Nanobody variants against a bacterial ATP-binding protein

A helical arginine, followed closely by a run of hydrophobic side chains, marks the site this nanobody is modelled to occupy on its target, a bacterial ATP-binding protein.

Target sequence: MAPETKHLEVTLDTHVESVNLAEEMCVRVAEAAGFNEDECYRIGMSVREGVINAFHYGNQEKPEKKIHLEIELTEERMIIHVLDEGRGFRLTDVPDPLAQENLLSTSGRGIFLMKAFMDEFDVHPGKTGGAELVMAKRLPPLGNPTNNRNGSASNSGAPHQEA

Starting nanobody: QWQLVESGGGLVQAGGSLRLSCTASGFTSIPNMMGWYRQTAGNEREWVAFIFENGVTVYADSVEGRFTISRDNAKNTVYLQMNSLKPEDTAVYYCAAEQDDRDTLEYYNYWGQGTPVTVSS

Predicted complex (target, then binder):
Amino acid sequence: MAPETKHLEVTLDTHVESVNLAEEMCVRVAEAAGFNEDECYRIGMSVREGVINAFHYGNQEKPEKKIHLEIELTEERMIIHVLDEGRGFRLTDVPDPLAQENLLSTSGRGIFLMKAFMDEFDVHPGKTGGAELVMAKRLPPLGNPTNNRNGSASNSGAPHQEA
Amino acid sequence: QWQLVESGGGLVQAGGSLRLSCTASGFTSIPNMMGWYRQTAGNEREWVAFIFENGVTVYADSVEGRFTISRDNAKNTVYLQMNSLKPEDTAVYYCAAEQDDRDTLEYYNYWGQGTPVTVSS
Repeated sequence: MAPETKHLEVTLDTHVESVNLAEEMCVRVAEAAGFNEDECYRIGMSVREGVINAFHYGNQEKPEKKIHLEIELTEERMIIHVLDEGRGFRLTDVPDPLAQENLLSTSGRGIFLMKAFMDEFDVHPGKTGGAELVMAKRLPPLGNPTNNRNGSASNSGAPHQEA
Repeated sequence: QWQLVESGGGLVQAGGSLRLSCTASGFTSIPNMMGWYRQTAGNEREWVAFIFENGVTVYADSVEGRFTISRDNAKNTVYLQMNSLKPEDTAVYYCAAEQDDRDTLEYYNYWGQGTPVTVSS
């Protein structure tokens, strides 16, 4: 049978389209891991915000810098690493994601979403000279994917959703 | 262009309930997310609850399990059902909406005028 850990590494340019690509790759991995539509949305949006932080604040939109994406799929969790090539990162420079002023700013919005949507979130100095964001979500129980028809499909208590 | 109008605030005793409404007008597409902030005197606004365009909801720890956010797309209205209210929930509640531009990675925030809620002990 398959091994317990899978690992993917991708190096992306500092470009707007890299944000969309990273989101799509992580959503596809999450789908393959059995996450339902709601969890895939949460993972995709979190990855998007993490890569936007790398694009805007880490690499400061400099096209010669890279964004490094690492995806680990263990028996228990999907783990996503976003590394930038910025000037470095200090924990004292991280705003409190729940403070009012942080939720009104672009950087605060991203951290808020990542913390709200993922089971684990951490930021620390990365090996590429900048910051490393680490996000994780616990895998669904085995057998869960058979009921993964969301959006307009029925779920808890209601036979179907209306938009 | 955008207009957000809140209603439903008022005075209620602890343990009671209120339902806030926020109607959005002057837009051509549903905001990426809508929700509520609140502000007590002398303090900064704090987030309360949000609902995203796909229906995903998030709640602040202090209100989870007591407040429920929902949306009626036909009326462009977001609701906050507040149950088991506590005196610490006393605040001016502000509706907020956010639109983002996926091509430029920028976003814009819009605010309502606020509706006061007072929870007496």

All structures and binding outcomes here are computational estimates, and none has been measured.

In the starting complex that arginine, target Arg109, meets Glu98 and Tyr107 of the binder's CDR3 loop. The same loop reaches target Val16, Val19, Arg48, Ile52, Phe55 and His56. CDR2 covers target Tyr41, Leu113, Ala116 and Phe117, while the framework lies against target Gln100, Leu103, Leu104 and Phe112. Each variant is built from and compared with the template, meaning the best design so far.

N54K, in CDR2, is predicted to bind better than the starting design. The lysine rests against target Tyr41 as the asparagine did, but the binder shifts, bringing its Glu53 onto Tyr41 and its Tyr107 onto target Ile52. The benefit may come from this repositioning, since the lysine itself finds no new partner. The variant becomes the template.

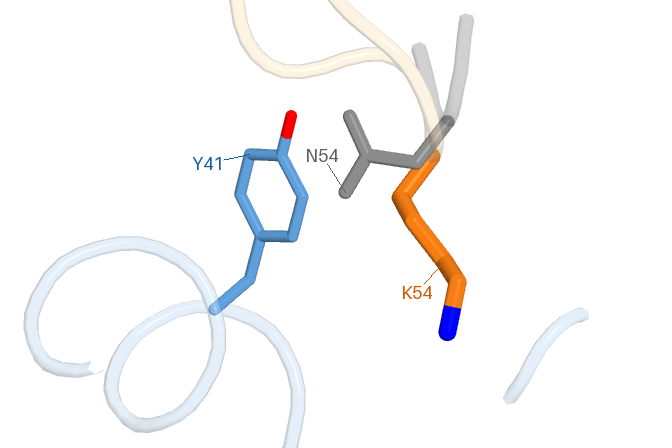
N54K beside target Tyr41, with the old side chain in gray, the new one in orange and the target in blue. In every panel, a dashed line is a polar contact in that particular model; some don't hold up in repeat predictions, and the text doesn't count them.

D100E, in CDR3, leaves predicted binding about the same. Either acid forms a salt bridge with target Arg48. As the pose adjusts, binder Thr104 gains a backbone hydrogen bond to target His56, while binder Arg102 loses its links to target Asn20 and Glu23. Such changes may roughly cancel, and the template keeps Asp100.

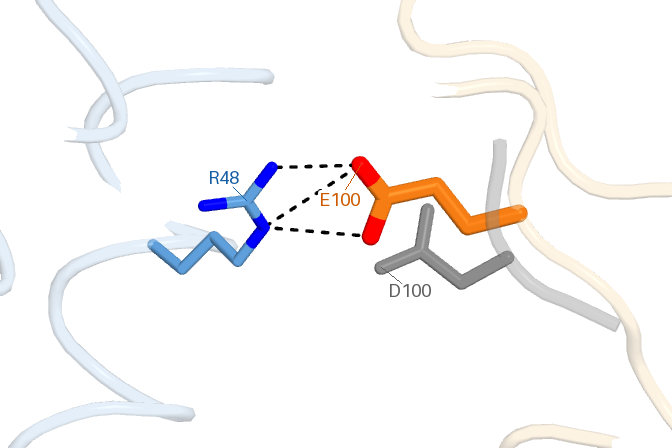
D100E with target Arg48.

The CDR3 mutation L105F is expected to hurt. Leucine sits among target Val16, Val19, Ile52 and Phe55 and makes a backbone hydrogen bond to His56. Phenylalanine touches the same residues without that bond, and binder Arg102 and Tyr107 also lose contacts. The ring is suitably hydrophobic, but its bulk probably displaces the loop. Leu105 stays.

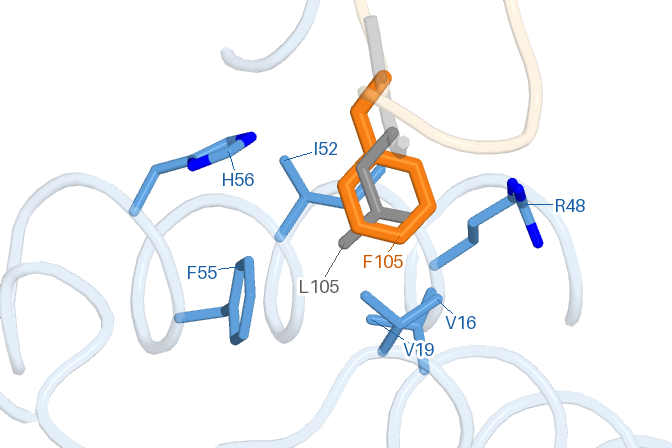
L105F among target Val16, Val19, Ile52, Phe55 and His56.

With D103M, predicted binding is essentially unchanged. This CDR3 position only grazes target Val16 as either aspartate or methionine. Although the pose moves, the side chain seems too peripheral for the exchange of charge for hydrophobicity to matter, and the mutation is not kept.

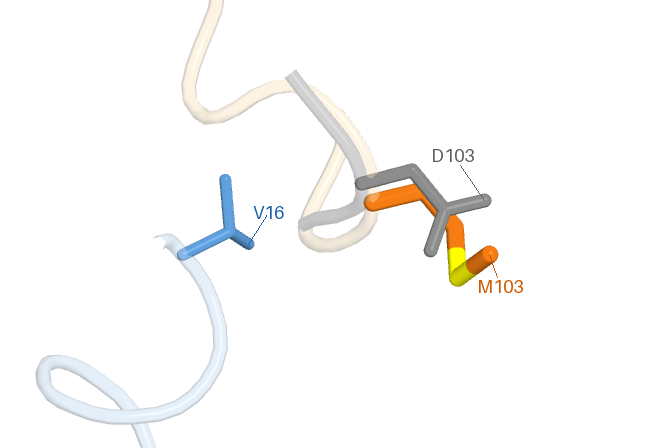
D103M near target Val16.

R102W is expected to give a weaker binder. The CDR3 arginine hydrogen-bonds to target Asn20 and pairs with Glu23, while lying against the like-charged Arg48. Tryptophan removes that charge conflict but retains only the Arg48 contact, and in the altered pose binder Asp100 loses its salt bridge to Arg48. The polar losses apparently outweigh any relief, so Arg102 remains.

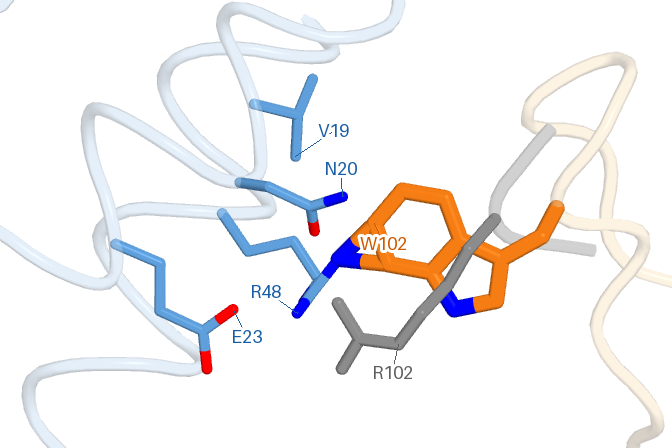
R102W with target Val19, Asn20, Glu23 and Arg48.

Y107T, also in CDR3, brings a predicted loss. Tyrosine hydrogen-bonds to target Glu49 and Arg109 and lies against both, as well as Ile52 and Thr106. Threonine, presumably too short to reach, holds no consistent contact. The binder also moves, separating its Asp100 from target Arg48 and its Leu105 from target Ile52. The template is unchanged.

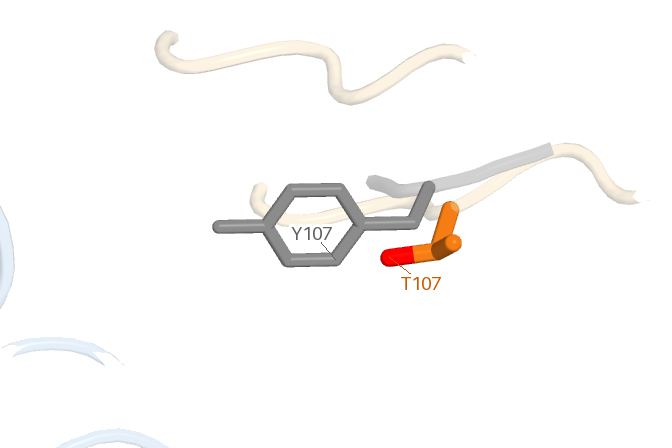
Y107T, with the old binder superimposed on the new pose and no target residue near enough to draw.

The CDR2 pair F50I/V58D is predicted to bind worse and is set aside. Both original side chains press against target Phe112. Afterwards, Ile50 scarcely reaches that ring and Asp58 only brushes target Ala116. A smaller side chain at one position and a charge at the other could each weaken the cover over this hydrophobic surface, and their effects cannot be separated here.

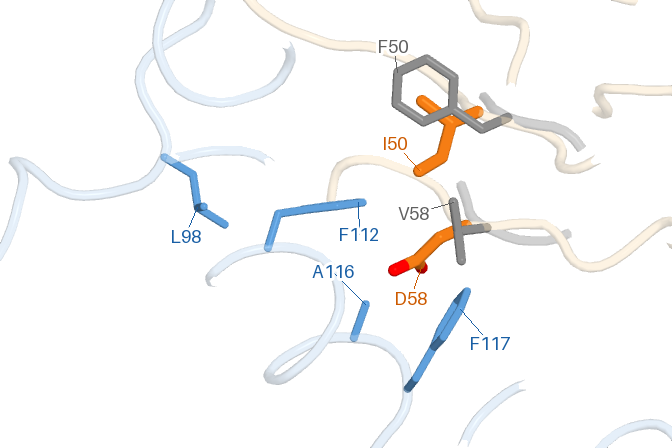
F50I/V58D with target Leu98, Phe112, Ala116 and Phe117.

F50D alone is expected to hurt. The binder trades its aromatic contact with target Phe112 for a salt bridge to Arg109. In the rearranged interface, binder Met33 and Tyr37 also engage that arginine, but binder Glu98 loses its salt bridge to it and Tyr107 its hydrogen bond. The new acid seems to displace existing partners while sacrificing hydrophobic contact. Phe50 is retained.

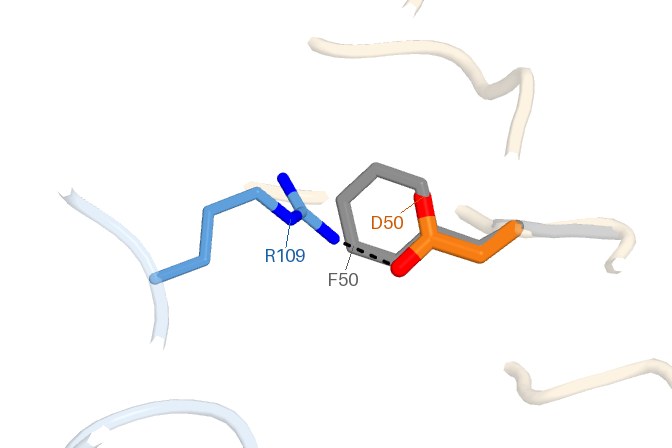
F50D and target Arg109, with the old binder superimposed on the new pose.

D100Y/E106Y, in CDR3, gives a predicted gain. Tyr100 exchanges the salt bridge to target Arg48 for close contact with Arg48 and Ile52, and Tyr106 settles against target His56, which glutamate hardly reached. Binder Thr104 adds a backbone hydrogen bond to His56, although binder Arg102 and Leu105 give up some contacts. Aromatic rings plausibly cover these surfaces more fully than acids do, but neither mutation can be credited alone. Both enter the template.

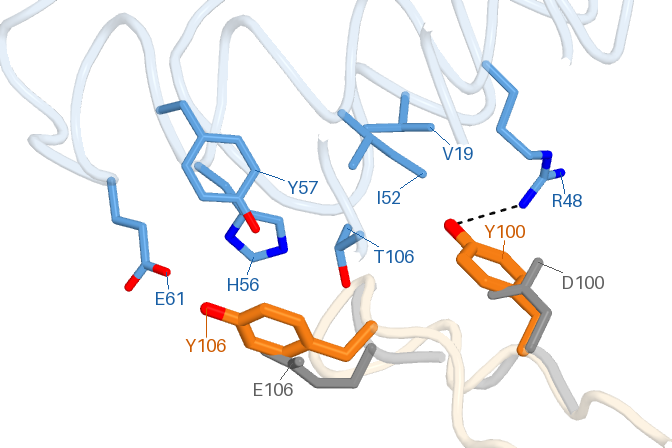
D100Y/E106Y with target residues including Arg48, Ile52, His56, Tyr57 and Glu61.

Y100F makes no appreciable difference to predicted binding. Phenylalanine lies against target Arg48 and Ile52 just as tyrosine does, suggesting that the hydroxyl contributes little. Binder Val58 slips off target Phe112 without evident cost. The template keeps Tyr100.

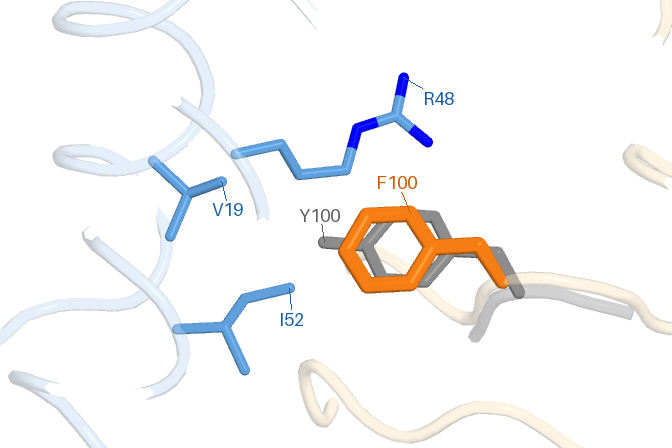
Y100F with target Val19, Arg48 and Ile52.

V56L/L105I, spanning CDR2 and CDR3, is expected to be a weaker binder. Leu56 still meets target Tyr41, Arg42 and Phe117, and Ile105 still meets target Val16, Val19, Phe55 and His56. However, the pose changes, the backbone hydrogen bonds from binder positions 104 and 105 to His56 disappear, and binder Phe50 and Val58 leave target Phe112. New contacts with target Met45 and Asn20 apparently do not compensate. Either mutation could be responsible, and neither is kept.

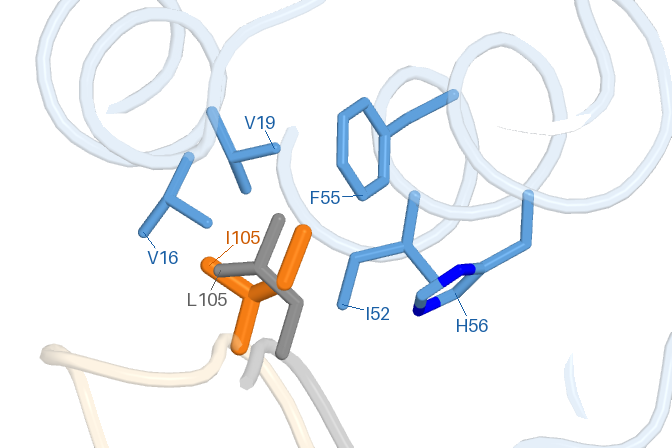
L105I among target Val16, Val19, Ile52, Phe55 and His56.

Y107I is predicted to bind far worse. In the template, tyrosine lies against target Glu49 and Arg109 and hydrogen-bonds to Glu49. With isoleucine the complex cannot be modelled reliably, so there are no new contacts to compare. A branched aliphatic side chain offers neither a flat ring nor a hydroxyl, which may make it a poor match for these charged residues. Tyr107 stays.

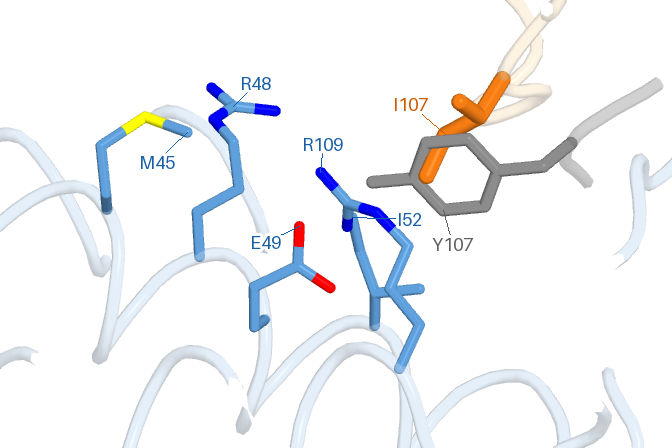
Y107I with target Met45, Arg48, Glu49, Ile52 and Arg109.

V58L, in CDR2, is expected to help. Valine contacts only target Phe112 in the template, whereas leucine spans Phe112, Ala116 and Phe117. The neighbouring binder Thr57 also gains a backbone hydrogen bond to target Arg42. The longer nonpolar side chain appears to fill this hydrophobic patch more completely, and Leu58 is carried forward.

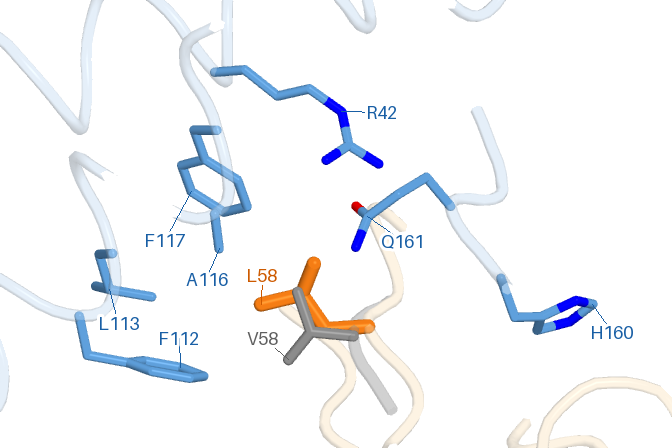
V58L with target residues including Arg42, Phe112, Leu113, Ala116 and Phe117.

For V56Y, the predicted loss is large. The CDR2 valine nestles among target Tyr41, Arg42 and Phe117. Tyrosine keeps Tyr41 but abandons the other two for target Asp38, while binder Tyr107 picks up target Ile52. The ring may be too big for the space valine occupies, though the contacts only partly explain so large an effect. Val56 is retained.

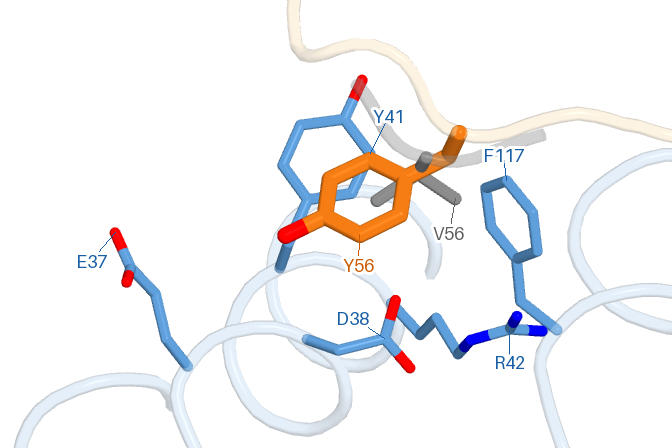
V56Y with target Glu37, Asp38, Tyr41, Arg42 and Phe117.

F52R/Y100H is expected to be a much weaker binder and is not adopted. In the template, Phe52 of CDR2 sits against target Tyr41, Leu113 and Phe117, and Tyr100 of CDR3 against target Arg48 and Ile52. The variant yields no dependable binding arrangement. A charge in the hydrophobic setting of Phe52 is a plausible cause, but the smaller, more polar histidine may also contribute.

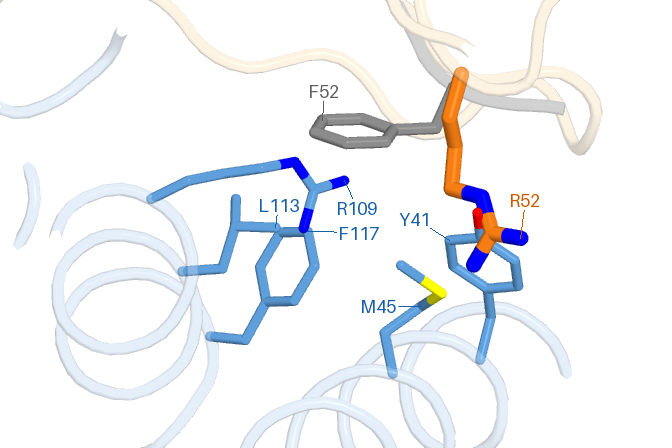
F52R with target Tyr41, Met45, Arg109, Leu113 and Phe117, the variant being superimposed on the template's pose.

Y107W is predicted to bind far worse. Tryptophan preserves a hydrogen bond to target Glu49 and adds contacts with Met45 and Ser105, including backbone hydrogen bonds to the latter. It loses the tyrosine's contact and hydrogen bond with target Arg109, which bonds to binder Tyr37 in the shifted pose. Together with the threonine and isoleucine variants, this suggests that bridging Glu49 and Arg109 matters more than gathering other contacts. The template keeps Tyr107.

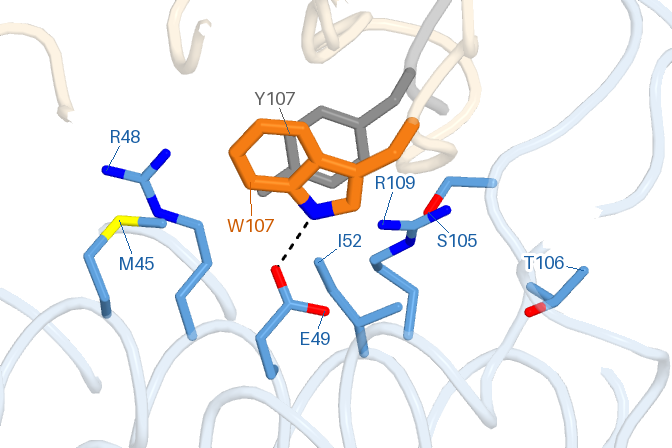
Y107W with target residues including Met45, Glu49, Ser105 and Arg109.

The best design overall is N54K/V58L/D100Y/E106Y. It is predicted to bind far better than the starting nanobody, and its interface is modelled with confidence.

Final nanobody: QWQLVESGGGLVQAGGSLRLSCTASGFTSIPNMMGWYRQTAGNEREWVAFIFEKGVTLYADSVEGRFTISRDNAKNTVYLQMNSLKPEDTAVYYCAAEQYDRDTLYYYNYWGQGTPVTVSS

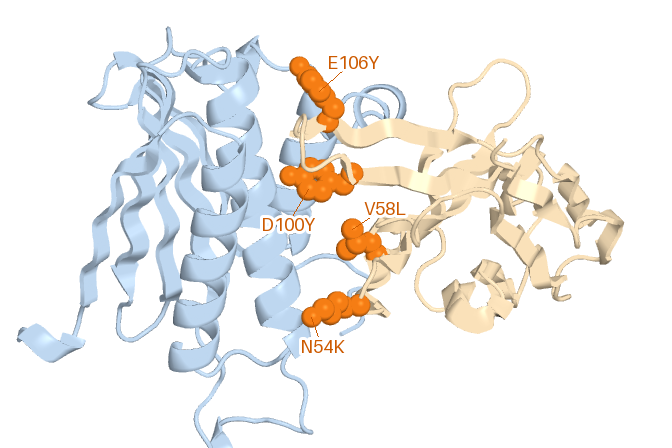
The final complex, with the target in pale blue, the binder in pale orange and side chains that differ from the start as orange spheres.

Against this target, the predictions favor a closely fitted hydrophobic CDR2. Binder Phe50, Phe52, Val56 and Leu58 cover target Tyr41, Phe112, Leu113, Ala116 and Phe117, flanked by framework Trp47 and Trp111 on target Leu103 and Leu104. Size is specific to each position: leucine is preferred to valine at 58, but valine is strongly preferred to tyrosine at 56. Lysine is favored over asparagine at 54, possibly through its effect on the pose.

In CDR3, the predictions favor tyrosine at 107 to bridge target Glu49 and Arg109, with binder Glu98 supplying the salt bridge to that arginine. They favor leucine at 105, with its backbone bonded to target His56, and arginine over tryptophan at 102, near target Asn20. Aromatic residues at binder positions 100 and 106 are favored as a pair, with tyrosine or phenylalanine serving about equally at 100, while 103 accepts aspartate or methionine. The changes to avoid are new charges in the hydrophobic part of CDR2, bulky rings at 56, 102 or 105, and replacement of Tyr107, even by tryptophan.